The target is a DUF922 domain-containing protein from Rhodobacterales, possibly a single domain of it. The site spans a helical face and the strands beside it, and the binder is an 81-residue helical minibinder.

Target sequence: MPVSLTVKTVVYDTYSVSGKTLPDIAKSIKKSGPKDPNDNKKVAFLTTTELECLTAKGKYVADGKPKIDKKTGWFEVTAKVSALKLNLHTTVKCPKRSVSGLSPRALIEWYRFYACCLAHEAQHLDKAKKECDKIAKELDKLKGKGLADTEADALKMAREDLMREINNHIFVDRDRLNEVHRKFDRSSHHGEKKGALLDTSVG

Starting binder: MSRRLRRLVRLLFRHLKFEFRERVGGRVSEEVREFMLEDFREILDSAKDAEDLLEKYREAKEVVREVGKAALAAEERRRRR

Predicted starting complex, target first:
């Protein structure tokens, strides 16, 4: 595949939560938790994905022989992707307890909740990867066109046209990726349907 | 806490640490790993007697396994293309 996707190692980042009881920790999350840019709600865990396209480092080659306009003598060249890298960067922002004091049962509930949240964030990565795989296939089909009075100039124009088409596609694709995350969180209630909801009555 | 009970806590915590390393390892940040281990030690240190300690150890082990499953699933999805 001329367009290749690399899923980078997930970066885990932290923010502090305080509290000696689960209700206090829940309040701390609401105060200090990361804000999900898709709905402006503070959440306990936040996955942020960023699609990086290395357009300037790509390789773009002629797709077949140039066509020559018999009336003008101008060359028409089509360019295609020979090599292009996509990198999917993922950061998961996670709570870190800053204050000890939870009862043993509360600690177990906290880490049950933590595990469910991590599973939910793993689904975000899976959905982002699937969408980026589709994007890679779409980019592989893009063509650039150039028309000039020399073959070399036509190829240069075709490469530049293809790079613009790639960048325009990526600009739209970032919105697609954000929408994938938004729909998933909307349908799953941020994972609450699968147990990513802290039971503050424990302990 | 008796000296015998504290010795058992240390032994069980060592076993829990090994399982944590195997199931979670580097799949979360070093800072989060250290905080999680401190919490698991706190659970075991809260035991009143050996029976209570074994119950708490069993519960903590299950949490380690659940966190490990979630962390492994995320890592496997990251590597699949």

Initially, the binder's second helix lies against target Lys96, Arg97, Leu107 and Tyr111, while its third follows the target helix from Pro104 to Ala122. All structures and outcomes are computed, and none has been checked by experiment. Each candidate is built on and compared with the reference, the best design so far.

With asparagine in place of both Asp39 and Arg78, the binder's predicted affinity falls. Asp39 forms a salt bridge with target Arg97, hydrogen-bonds to Tyr111 and rests against Leu107, while Arg78 contacts target Val7. The candidate cannot be placed reliably. Losing the charge opposite Arg97 is a plausible cause, though the pair does not isolate it.

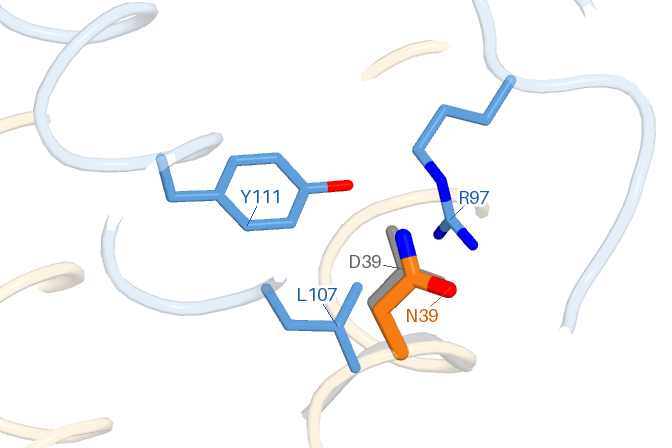
Asparagine in place of Asp39, overlaid on the earlier pose by target Arg97, Leu107 and Tyr111, with the old side chain gray, the new orange and target residues blue. These views use one predicted model apiece and draw its polar contacts as dashes; the discussion ignores those that don't recur across predictions.

Modelling glutamine in place of Glu66 and phenylalanine in place of Arg78 suggests essentially unchanged binding. Position 66 only grazes the target with either side chain. Phe78 keeps the Val7 contact and adds target Lys129, to no evident benefit, and the starting design remains the reference.

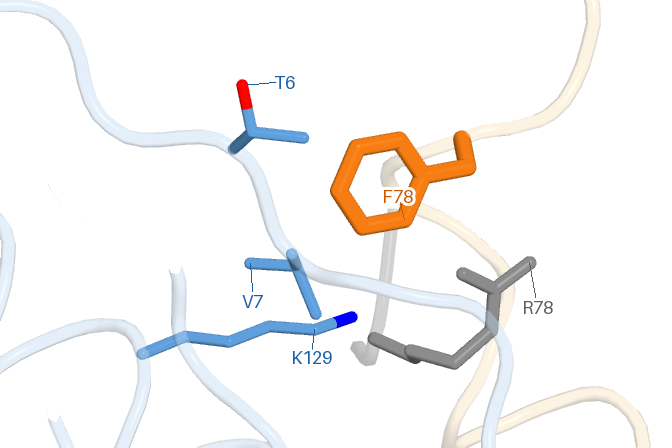
Phenylalanine in place of Arg78, near target Val7 and Lys129.

For aspartate in place of Glu31 and tyrosine in place of Val67, the computed verdict is worsened binding. Glu31 forms a salt bridge with target Lys96, and Val67 sits against Ala115. No dependable pose emerges. The shorter acid may fall short of the lysine, or the bulky ring may crowd the target helix.

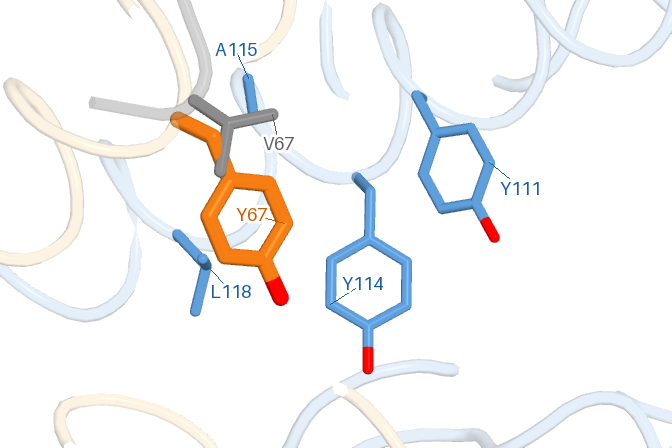
Tyrosine in place of Val67, near target Tyr111, Tyr114, Ala115 and Leu118.

The candidate with methionine in place of Asp39 is predicted to be an impaired binder. Its position on the target is uncertain, but this single substitution shows that the residue matters. Methionine, like asparagine, is uncharged, which suggests that target Arg97 needs an acidic partner.

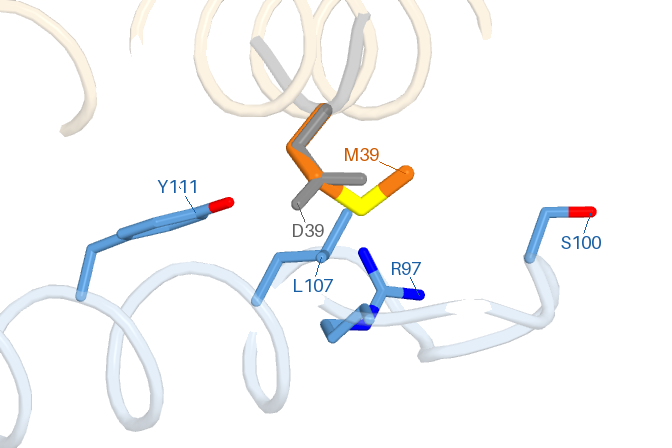
Methionine in place of Asp39, overlaid on the earlier pose near target Arg97, Leu107 and Tyr111.

With isoleucine in place of Phe35, modelled binding comes out far stronger than for the reference. Both side chains lie against target Lys96, and binder Arg78 loses its contact with Val7, so the contacts do not explain the gain. A smaller aliphatic group may fit better along the lysine's hydrocarbon stem. This candidate becomes the reference.

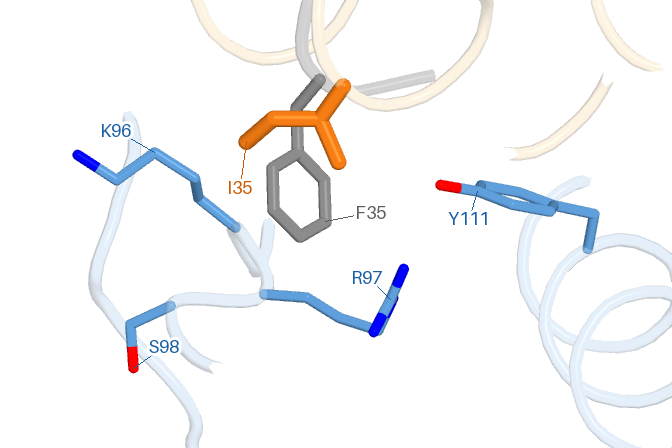
Isoleucine in place of Phe35, near target Lys96, Arg97 and Tyr111.

Valine in place of Ile43 and leucine in place of Val63 are expected to make the binder bind better. Val43 keeps target Leu107 and Ile108 but gives up Pro104. Leu63 extends beyond Tyr111 to reach Ile108 and Arg112, and binder Val32 gains contact with Lys96. Trimming one helix while filling out the other may suit this largely hydrophobic patch. Both substitutions are carried forward.

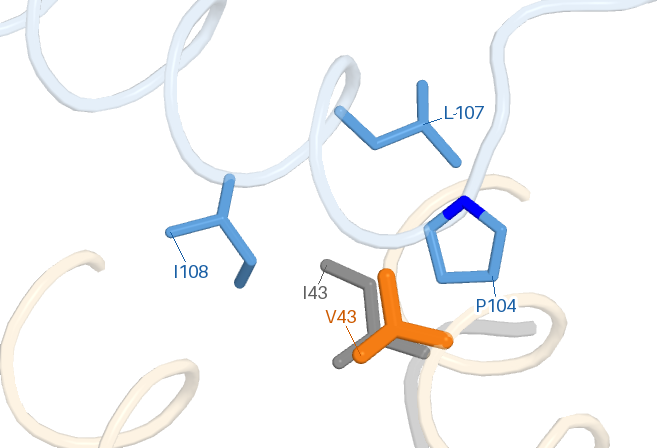
Valine in place of Ile43, near target Pro104, Leu107 and Ile108.

With isoleucine in place of Phe40 and arginine in place of Glu76, predicted affinity drops sharply. Phe40 lies against target Tyr111, whereas Glu76 has no consistent partner. The candidate yields no trustworthy pose. Disturbed packing at Tyr111 is the likelier cause, although the charge reversal cannot be excluded.

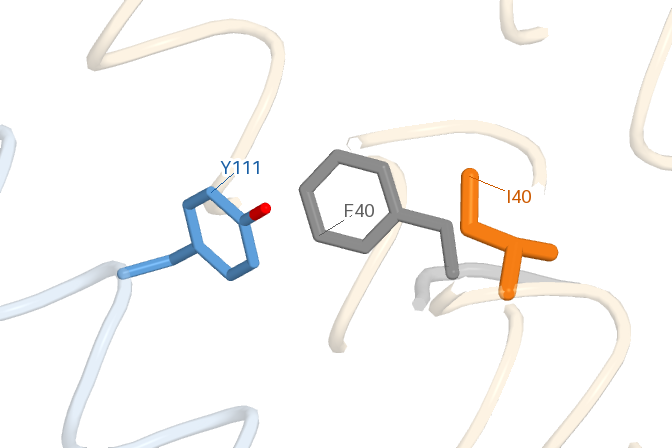
Isoleucine in place of Phe40, beside target Tyr111.

Modelling isoleucine in place of Val32 and leucine in place of Ala74 suggests better binding. Ile32 retains target Lys96 and trades Tyr114 for Thr14 and Cys94. Ala74 only brushes target Val10, but Leu74 reaches Tyr12, Val92, Leu118, Ala122 and Leu125. Filling this hydrophobic hollow between strands and helix is a likely contributor, though it is not tested alone. The reference takes both substitutions.

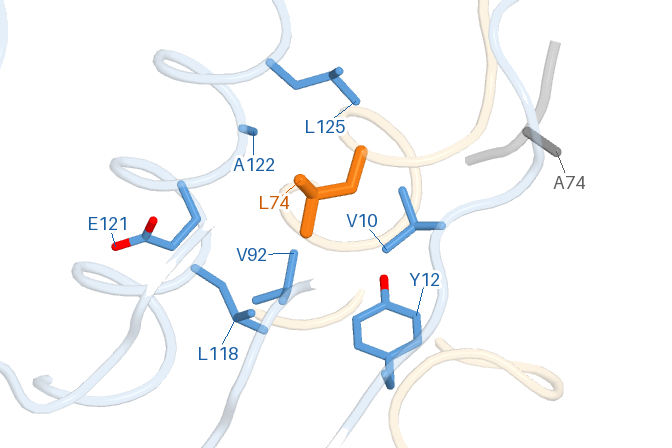
Leucine in place of Ala74, among target Tyr12, Val92, Leu118, Ala122 and Leu125.

For threonine in place of Ile32 and lysine in place of Glu59, the computed verdict is steady binding. Thr32 only skims target Thr14, Lys96 and Tyr114, while binder Val28 gains contact with Tyr12. Position 59 stays marginal to target Ile108 with either charge. Both positions appear tolerant, unless their effects cancel, and neither substitution is kept.

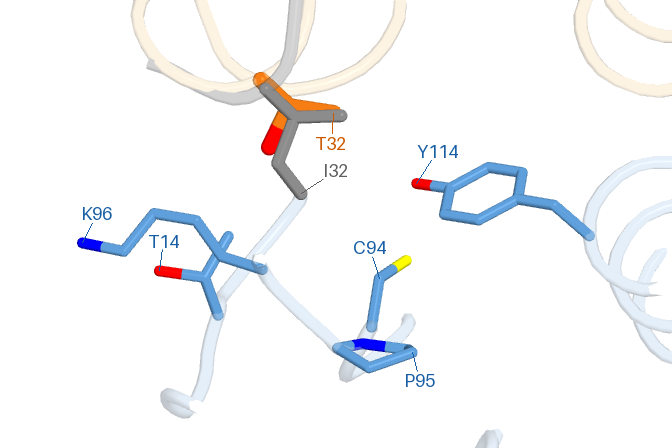
Threonine in place of Ile32, near target Thr14, Cys94, Lys96 and Tyr114.

The candidate with proline in place of Ser29, methionine in place of Lys56, isoleucine in place of Leu63 and glutamate in place of Ala73 is predicted to be an improved binder. Ser29 makes only glancing contact with target Tyr12 and Thr14, whereas Pro29 settles against both and Cys94, and may also stiffen its loop. Ile63 keeps the leucine's partners, Met56 has no consistent contact, and Glu73 remains peripheral. Elsewhere, binder Val43 gains Pro104, Glu59 closes on Ile108, and Leu74 loses Tyr12. The credit cannot be apportioned, and all four substitutions enter the reference.

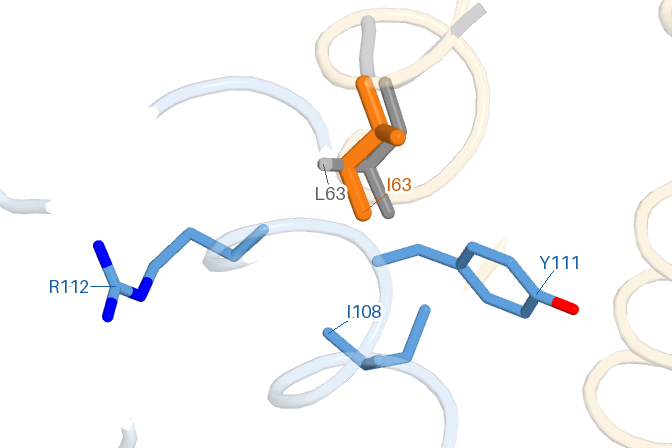
Isoleucine in place of Leu63, near target Ile108, Tyr111 and Arg112.

With leucine in place of Met36 and tryptophan in place of Phe40, modelled binding comes out far weaker. Both original residues press against target Tyr111, and the candidate has no reliable placement. Position 40 has now been made smaller and larger, each time in a pair with a large predicted loss, which hints at a close steric fit.

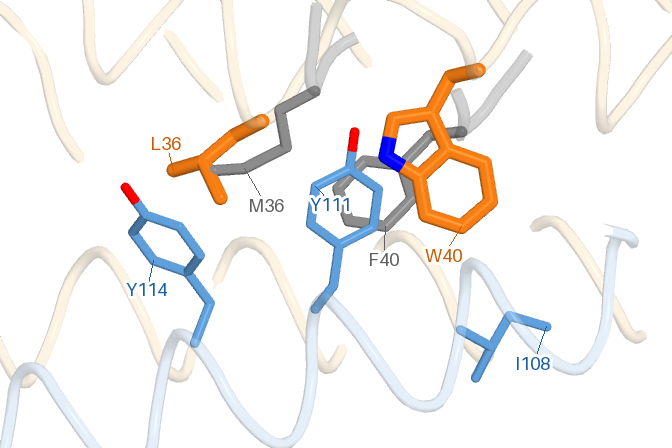
Leucine in place of Met36 and tryptophan in place of Phe40, near target Ile108, Tyr111 and Tyr114.

Threonine in place of Glu76 is expected to make little difference to binding. Thr76 contacts target Val7, where the glutamate has no stable partner, but this outlying addition seems to count for little. The reference is unchanged.

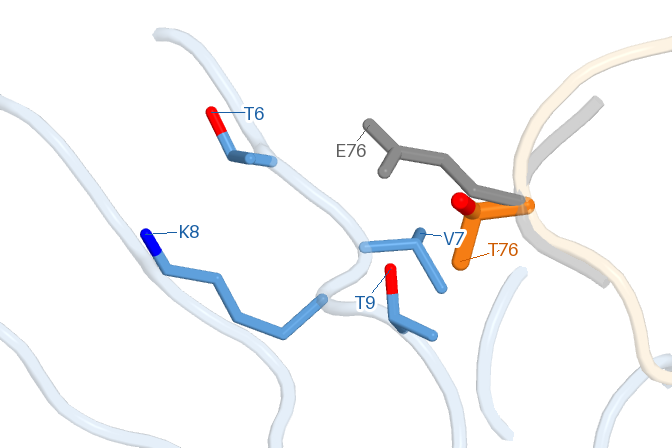
Threonine in place of Glu76, near target Thr6, Val7, Lys8 and Thr9.

With glutamate in place of Asp39, predicted affinity holds steady. Glu39 preserves the salt bridge with target Arg97, the hydrogen bond to Tyr111 and the Leu107 contact, although binder Glu42 loses Leu107. Set beside the neutral replacements, this suggests that charge matters more than length here. The reference keeps aspartate.

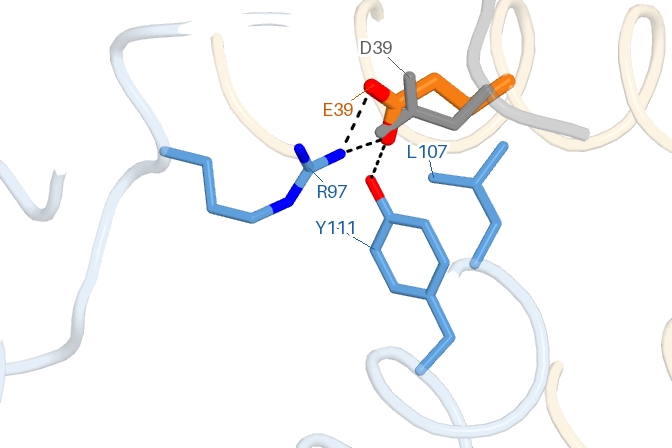
Glutamate in place of Asp39, near target Arg97, Leu107 and Tyr111.

Modelling tryptophan in place of Leu74 and aspartate in place of Arg78 suggests poorer binding. Trp74 adds target Val10, Tyr12, Val92 and Glu121 and keeps Ala122 and Leu125, but loses Leu118. Position 78 exchanges a faint contact with target Lys129 for one with Lys8. The indole may be too large to seat well despite its wider reach, though the aspartate could also be responsible.

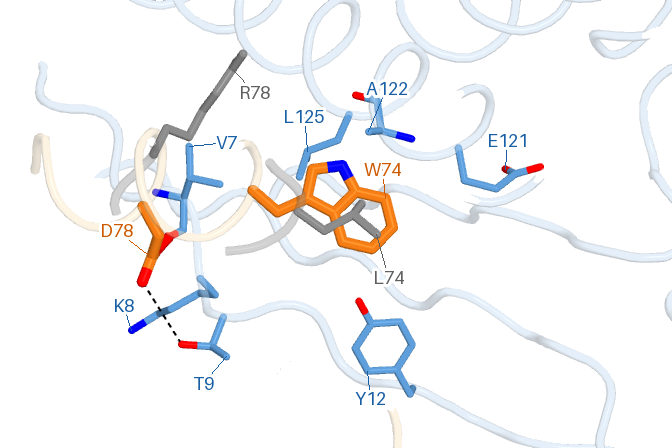
Tryptophan in place of Leu74 and aspartate in place of Arg78, near target Lys8, Tyr12, Glu121, Ala122 and Leu125.

For leucine in place of Val43 and phenylalanine in place of Glu73, the computed verdict is worsened binding. Leu43 keeps target Pro104 and Ile108 but loses Leu107. Phe73 rests on Ala122, and Leu74 regains Tyr12. However, binder Phe40, Glu42 and Ser46 lose Tyr111, Leu107 and Pro104, respectively, so leucine may be pushing the second helix away.

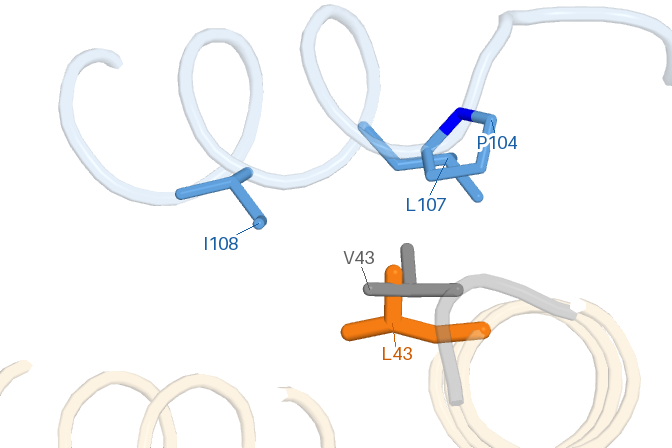
Leucine in place of Val43, near target Pro104, Leu107 and Ile108.

The best design overall carries Pro29, Ile32, Ile35, Val43, Met56, Ile63, Glu73 and Leu74. It has a confidently modelled interface and is predicted to bind far better than the starting binder.

Final binder: MSRRLRRLVRLLFRHLKFEFRERVGGRVPEEIREIMLEDFREVLDSAKDAEDLLEMYREAKEIVREVGKAALELEERRRRR

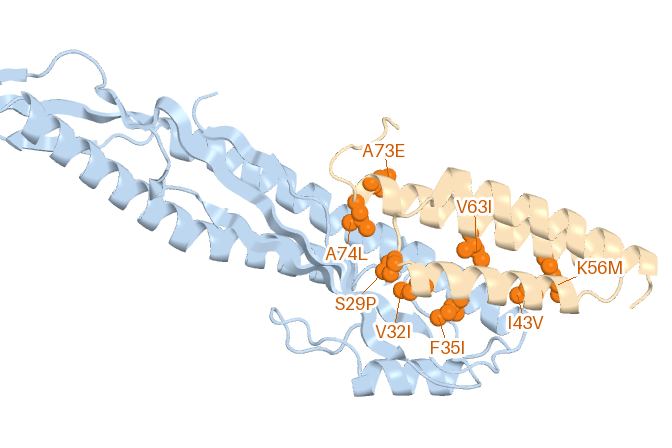
The final complex, with the target pale blue, the binder pale orange and side chains that differ from the start as orange spheres.

For this target, the predictions favor a largely hydrophobic interface anchored by an acid at binder position 39, either aspartate or glutamate, facing target Arg97 and Tyr111. They favor keeping Met36 and Phe40 against Tyr111. Beside target Lys96, isoleucine at position 35 gives the clearest single gain, and Glu31 supplies a salt bridge.

The remaining preferences come from combined substitutions and are less certain. They point to valine at binder position 43 against target Pro104, Leu107 and Ile108, isoleucine or leucine at 63 against Ile108, Tyr111 and Arg112, leucine at 74 against Leu118, Ala122 and Leu125, and proline at 29 on the strands. The predictions argue against a neutral residue at 39 and, more tentatively, against resizing Phe40, leucine at 43, or large aromatics at 67 and 74. Extra contacts from the binder's tail, at 76 and 78, bring no predicted gain.